# Side-chain changes in a nanobody modelled against NPr

The target is phosphocarrier protein NPr from Enterobacterales.

Target sequence: MIKETLTLNNKTGLHARPASAIAKIVGKCQSKVEFISRDKVIKGKSVIGLMTAGITGGAKVEVICEGTDEEAVFLEIKALFNAGFGEE

Starting nanobody, numbered sequentially along the chain: QVQLQESGGGSVQAGGSLKLSCAASGRISSILIMGWFRQAPGQDREFVATISDDGDTNYADSVKGRFTISRDNAKNTGYLQMNSLKPEDTAVYYCAADIKLRGSSLPEEAYWGQGTQVTVSS

Folding the sequences together gives this model.
Amino acid sequence: MIKETLTLNNKTGLHARPASAIAKIVGKCQSKVEFISRDKVIKGKSVIGLMTAGITGGAKVEVICEGTDEEAVFLEIKALFNAGFGEE
Amino acid sequence: QVQLQESGGGSVQAGGSLKLSCAASGRISSILIMGWFRQAPGQDREFVATISDDGDTNYADSVKGRFTISRDNAKNTGYLQMNSLKPEDTAVYYCAADIKLRGSSLPEEAYWGQGTQVTVSS
Repeated sequence: MIKETLTLNNKTGLHARPASAIAKIVGKCQSKVEFISRDKVIKGKSVIGLMTAGITGGAKVEVICEGTDEEAVFLEIKALFNAGFGEE
Repeated sequence: QVQLQESGGGSVQAGGSLKLSCAASGRISSILIMGWFRQAPGQDREFVATISDDGDTNYADSVKGRFTISRDNAKNTGYLQMNSLKPEDTAVYYCAADIKLRGSSLPEEAYWGQGTQVTVSS
């Protein structure tokens, strides 16, 4: 199980495009991926759930990955966060 | 193909109630989350409520205690009971859902309805 805090580096936060990018990665992996924001657990494969998380630019978010590919999927998610989802 | 059809919108006086429905149709394998968003003129679309396939609910603070979301998985239909309505609740209400298509290896995708108007007069 991986449990790590990531910082959202884009200015616009977790809108439909970043949420879709995350959900696509999570939907194809074997691991269970969840996000924790403001004490609420958000399913990582849910575009709608991710958009409702209220995660703004600069926010810290906890990511939990558990499964056979947990390290690979975490690294993909971390790369998206660090790159700001290709947004400024 | 998937379609989300909202119904139940309309006009009410402040303090009144409305119940919105969202029927999902098409080649649906499962619906992970159903939810409602709303948009008033000149405003960004805002989150109202969601319900997951295991029954977990989330509500925007502005509607907690007044709105109740539910779903009927056998009918692929979600509901939003709106009580104690205020003029500030006036908006177009959009249904949204994360849906996995039947026979697809692709992950769930988000689908949106066309919206239904809710007007609350003082």

All structures and effects reported here come from computational prediction, and none has been measured.

## Round 1

L32W + T50M + D98I ranks far lower than the starting design, with no reliable pose. The binder's CDR3 residue Asp98 originally hydrogen-bonds to target Ser46 and the backbone of Val47 and Ile48, which isoleucine's side chain cannot do. Enlarging Leu32, in CDR1 against target Lys45 and Ser46, or Thr50 in CDR2 may add crowding.

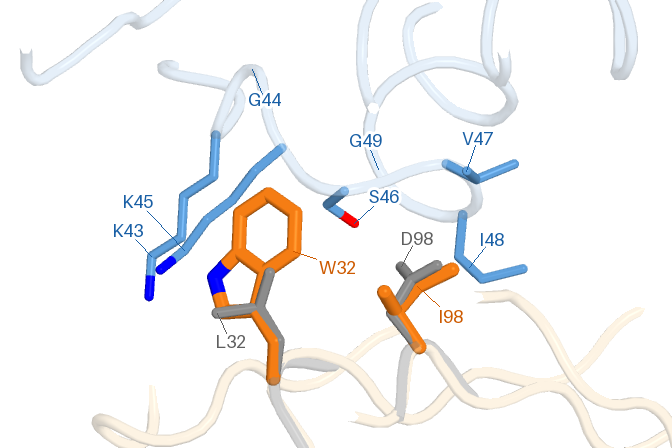
D98I and L32W laid onto the earlier pose near target Lys45 to Ile48, with old side chains gray, new ones orange and target residues blue. In every panel, a dashed line is a polar contact in that particular model; only those that persist from model to model count as bonds in the text.

## Round 2

I33V + D54Y + A97P is predicted to diminish binding sharply, and its placement is uncertain. Tyrosine cannot keep the salt bridge from CDR2's Asp54 to target Lys43, and proline may distort the backbone beside binder Asp98. Valine shortens a CDR1 side chain resting on target Ser46 and Ile48.

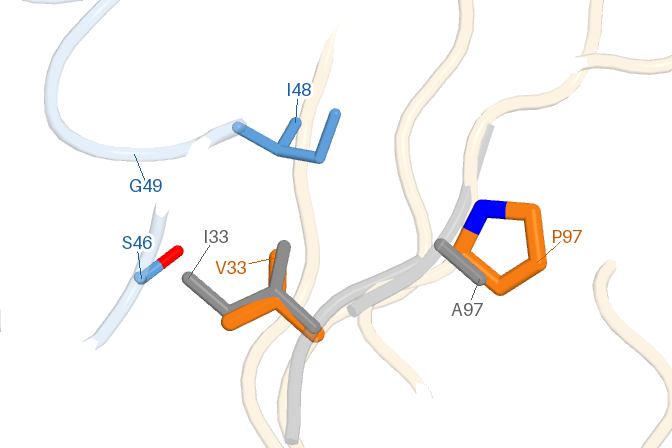
I33V and A97P laid onto the earlier pose near target Ser46 and Ile48.

## Round 3

L32K + I33S + D53Y is expected to be a much weaker binder and docks without confidence. Lysine brings positive charge toward target Lys45, serine gives up hydrophobic cover for target Ile48, and tyrosine removes Asp53's salt bridge to target Lys43. Any of these could contribute.

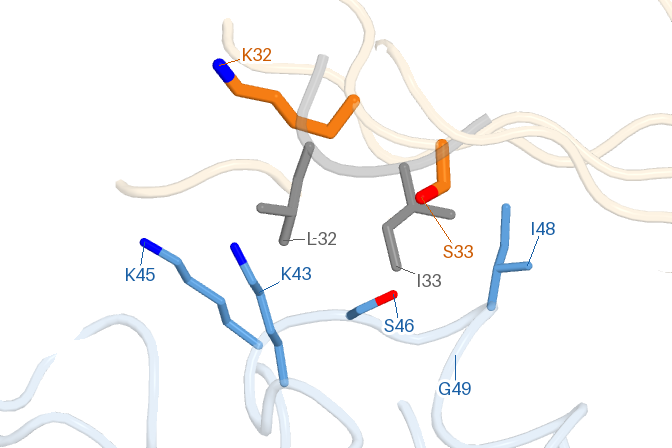
I33S and L32K near target Lys45, Ser46 and Ile48.

## Round 4

With D98E + E108F + A110L, computed binding goes down steeply and the pose is unresolved. Glutamate keeps Asp98's charge but may be too long for its hydrogen bonds. Also in CDR3, phenylalanine removes a salt bridge to target Lys45, and leucine adds bulk beside target Val47.

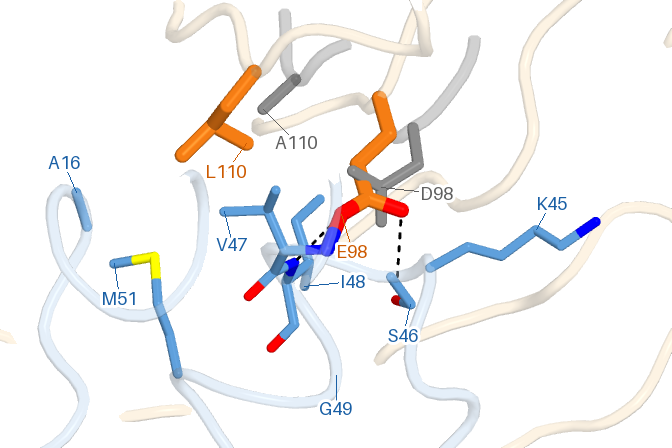
D98E and A110L near target Ser46, Val47, Ile48 and Met51.

## Round 5

S52G + A97G ranks about level with the starting design, which is retained. Binder Ser52 only grazes target Lys43, and glycine there makes no consistent contact. Position 97 brushes target Ile48 with either residue, so both side chains appear to contribute little.

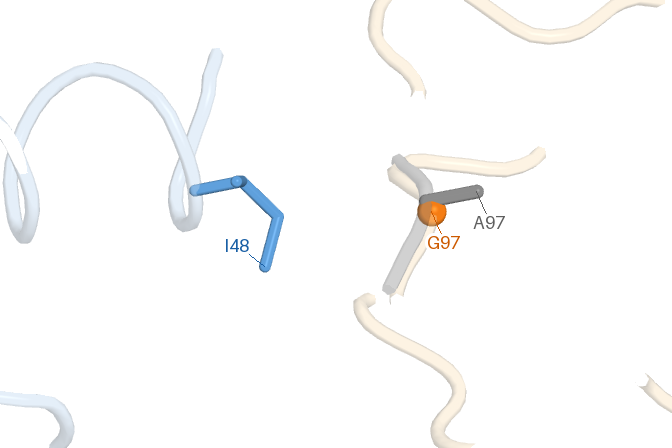
A97G beside target Ile48.

## Round 6

T50N + S52T + D54N, all in CDR2, is inferior by the score and gives no dependable pose. Binder Thr50 and Ser52 have only marginal contacts to lose. Asparagine resembles Asp54 in shape but is neutral, so the lost salt bridge to target Lys43 is a plausible cause.

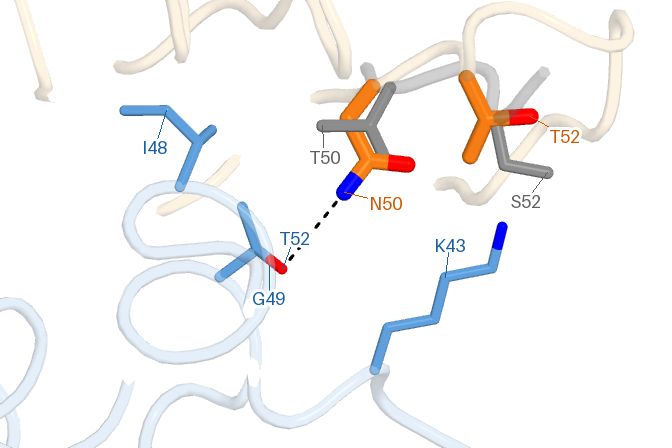
T50N and S52T near target Lys43, Ile48 and Thr52.

## Round 7

Y59E + A96L + A97R ranks far lower, and the model cannot place it reliably. Both binder alanines lie by target Ile48, with Ala96 packed against it, so larger side chains may not fit. Tyr59, in CDR2, makes only glancing contact with target Lys40.

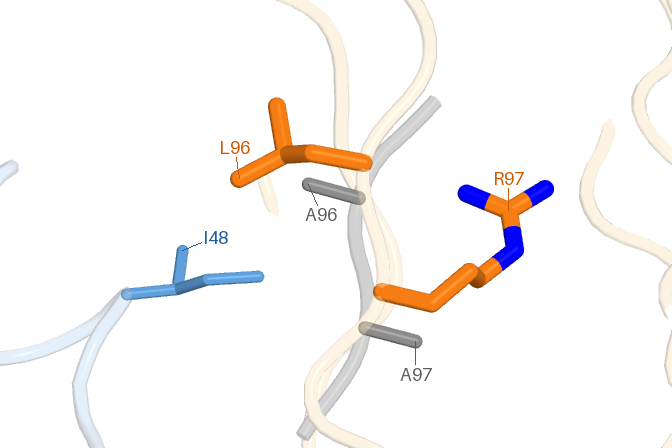
A96L and A97R beside target Ile48.

## Round 8

I33V + E108F is predicted to boost binding and becomes the best design so far. Val33 keeps its contact with target Ile48 but leaves Ser46. Phe108 merely skims target Lys45, replacing a salt bridge. Binder Asp53 also loses its bridge to target Lys43, and Asp98 its packing against Val47.

These losses do not explain the gain. The result does suggest that the partner changes drove the declines in rounds 2 and 4.

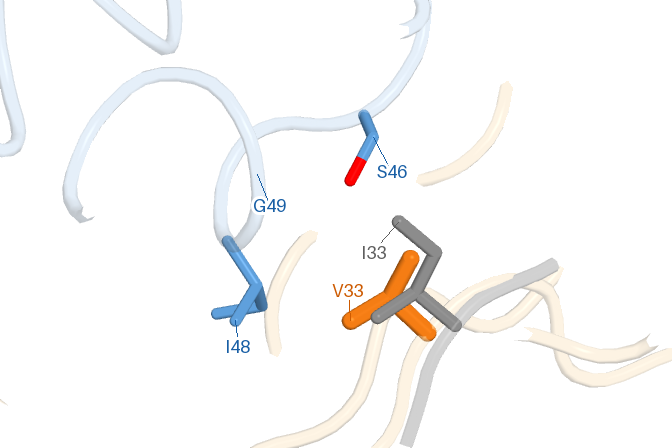
I33V near target Ser46 and Ile48.

## Round 9

L32M + D54G + D98N is expected to be a much weaker binder than the round 8 design, with no settled pose. Glycine removes the remaining salt bridge to target Lys43. Asparagine replaces one of Asp98's acceptor oxygens with a donor, probably a poorer match for the target's backbone NH groups. Methionine may also disturb Leu32's fit against target Lys43, Lys45 and Ser46.

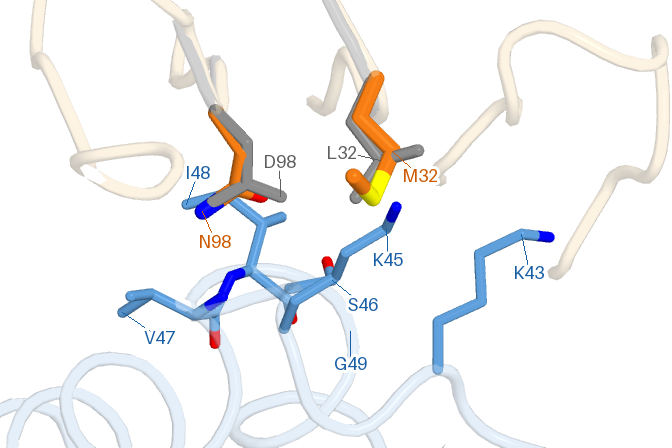
D98N and L32M laid onto the earlier pose near target Lys43 to Ile48.

## Round 10

Computed binding goes up with T50I + L106Y + P107H, and all three are carried forward. Ile50 turns a faint contact into packing against target Thr52. In CDR3, Tyr106 reaches target Lys28, where leucine had no lasting partner, and His107 rests on target Lys24, where proline met Gly27.

Aromatic rings can lie along a lysine's hydrocarbon stem, which may favor this combination despite binder Lys64 approaching the like-charged target Lys40.

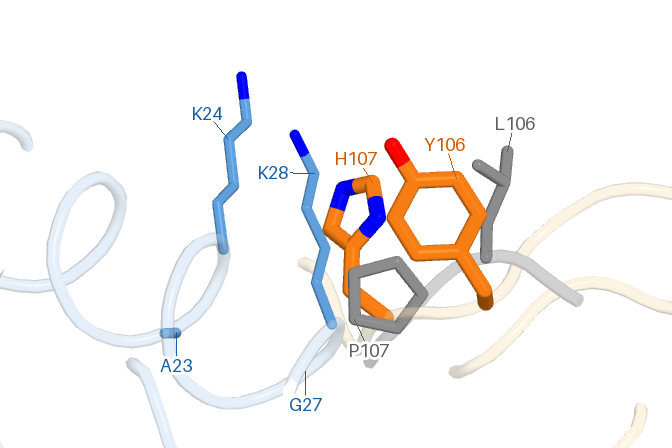
P107H and L106Y near target Lys24, Gly27 and Lys28.

## Round 11

Y106D + H107Y + F108Q is far inferior by the score to the round 10 design, and its pose is uncertain. It replaces the rings lying against target Lys28 and Lys45 with polar groups and enlarges the one against Lys24. Aspartate could pair with Lys28 in principle, but that evidently does not rescue this combination.

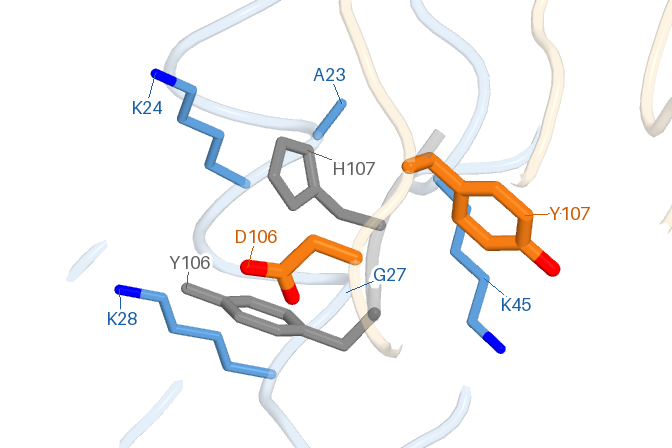
H107Y and Y106D laid onto the earlier pose near target Lys24 and Lys28.

## Round 12

V33F + D98Y + H107Q ranks far lower and yields no trustworthy complex. Large rings replace two compact side chains beside target Ile48, probably crowding it and breaking Asp98's hydrogen bonds. Glutamine also removes the ring against target Lys24.

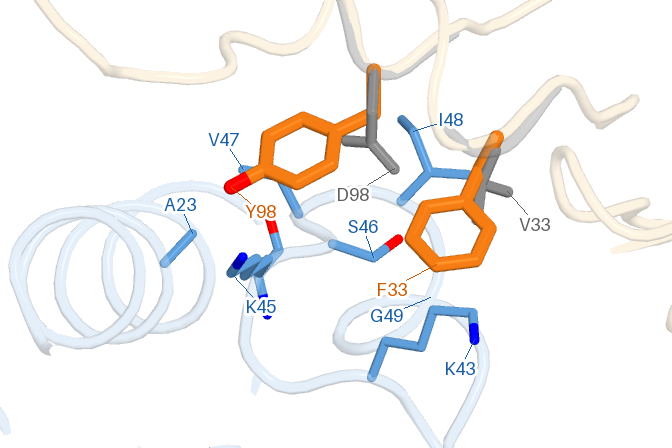
D98Y and V33F laid onto the earlier pose near target Ser46 to Ile48.

## Round 13

For L32P + D98F, computed binding goes down sharply, leaving the placement in doubt. Phenylalanine's ring cannot replace Asp98's hydrogen bonds to the target. Proline may also bend CDR1, where Leu32 lies against target Lys43, Lys45 and Ser46.

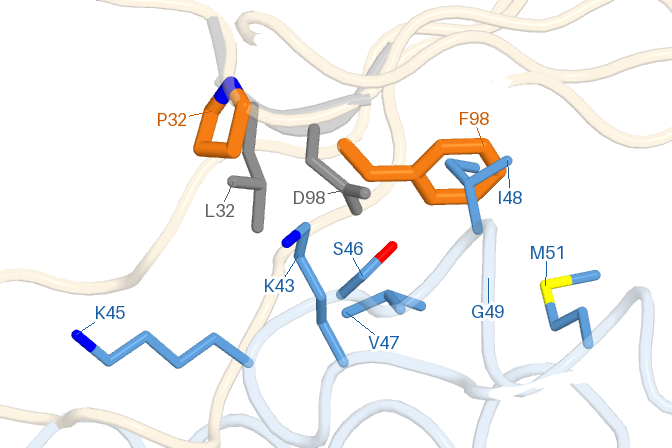
D98F and L32P laid onto the earlier pose near target Lys43 to Ile48.

## Round 14

I50T + Y106W + A110L is expected to be a stronger binder and becomes the best design so far. Trp106 keeps the contact with target Lys28. Leu110 extends alanine's packing on target Val47 and Ile48 to Met51, which framework Phe37 now also meets. Fuller cover of this hydrophobic patch may explain the gain.

The restored Thr50 gives up packing against target Thr52. Binder Asp53 regains its bridge to target Lys43, while binder Asn58 and Lys64 both lose contact with target Lys40.

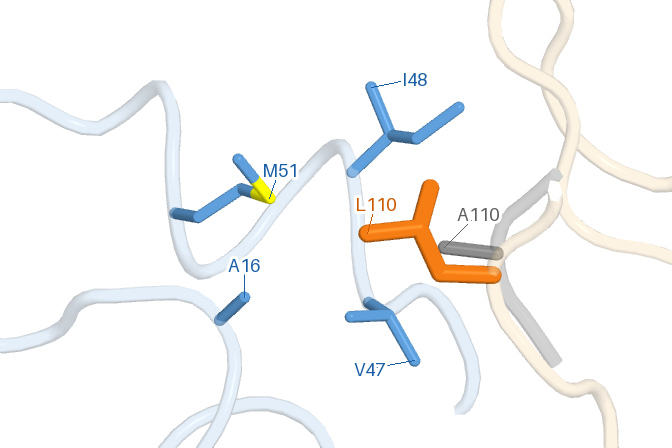
A110L near target Ala16, Val47, Ile48 and Met51.

## Round 15

V33I + W106L + L110A, which restores three starting residues, is predicted to diminish binding greatly relative to round 14. Ile33 still meets target Ile48, but Leu106 loses target Lys28 and only grazes Gly27, and Ala110 falls short of target Met51. This supports a role for the larger CDR3 side chains without separating their effects.

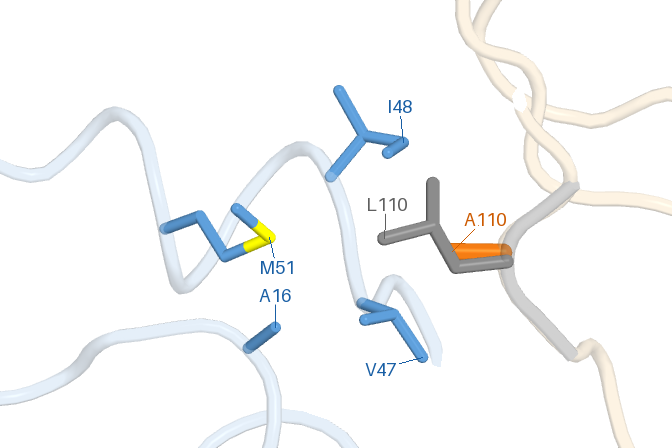
L110A near target Val47, Ile48 and Met51.

## Round 16

G35R + S52R + L110T ranks far lower and adopts a different pose. Arg35, replacing a CDR1 glycine close to target Ile48, contacts target Ala72 and forms a salt bridge with Glu76. Arg52 moves from near target Lys43 to the like-charged Lys28. Thr110 leaves the hydrophobic patch and hydrogen-bonds to the backbone of target Thr68 and Asp69. Bulky charges and reduced hydrophobic cover probably disfavor the original site.

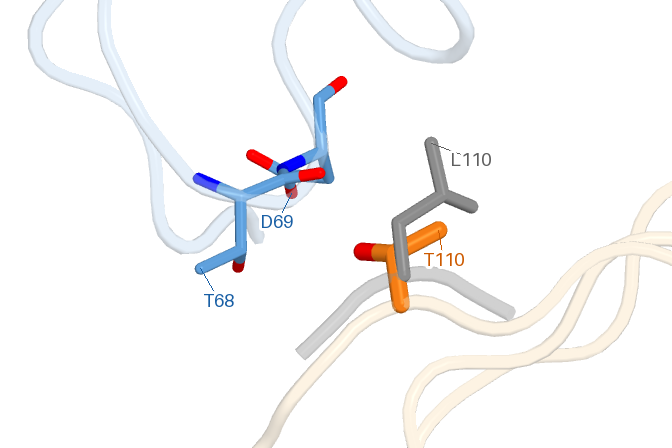
L110T near target Thr68 and Asp69, with the old binder laid onto the new pose.

## Round 17

V33S + D53S + D98Y is expected to be a far weaker binder, with no clear pose. The serines remove hydrophobic contact with target Ile48 and a salt bridge to target Lys43, while tyrosine probably disrupts Asp98's hydrogen bonds.

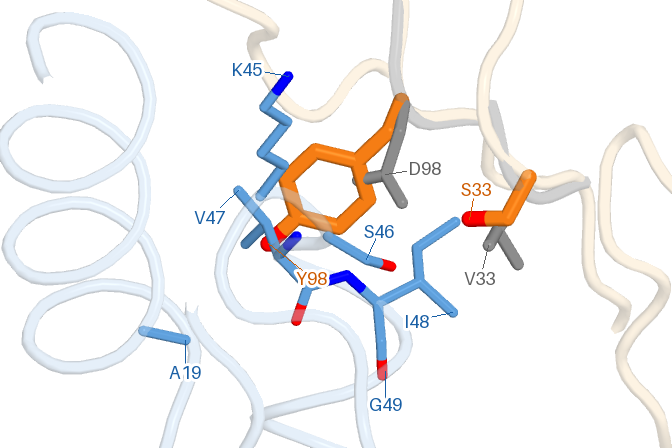
D98Y and V33S laid onto the earlier pose near target Ser46 to Ile48.

## Final design and what the target favors

The best design overall comes from round 14 and carries I33V + L106W + P107H + E108F + A110L. It ranks far higher than the start and has a confidently predicted interface.

Final sequence: QVQLQESGGGSVQAGGSLKLSCAASGRISSILVMGWFRQAPGQDREFVATISDDGDTNYADSVKGRFTISRDNAKNTGYLQMNSLKPEDTAVYYCAADIKLRGSSWHFELYWGQGTQVTVSS

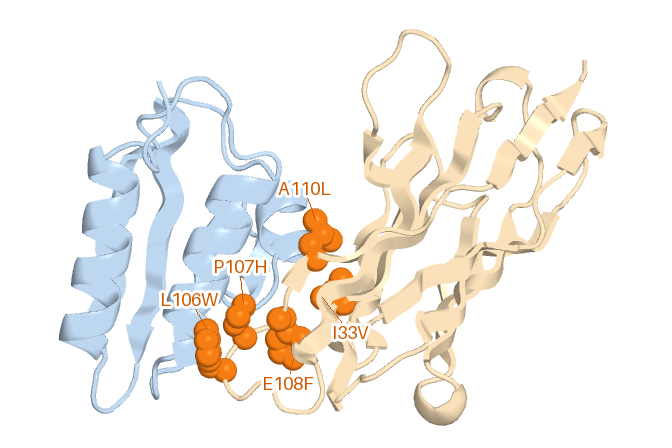
The final complex, with the target pale blue, the binder pale orange and side chains that differ from the start as orange spheres.

The predictions favor aspartate at binder position 98, hydrogen-bonded to target Ser46 and the backbone of Val47 and Ile48. Every variant replacing it ranks far lower, even with glutamate or asparagine, although each also carries other changes.

The target's helical patch of Val47, Ile48, Met51 and Thr52 is best covered by hydrophobic side chains, here Val33, Leu110 and framework Phe37, Phe47 and Trp112. Around it, the favored design pairs Asp53 and Asp54 with target Lys43, lays Leu32 on target Lys45 and Ser46, and sets the rings of Trp106, His107 and Phe108 against target Lys28, Lys24 and Lys45, respectively.

The predictions disfavor combinations that add bulk at binder positions 33, 35, 96 or 97, make the hydrophobic contacts polar, remove the CDR2 aspartates or bring positive charge toward the target's lysines.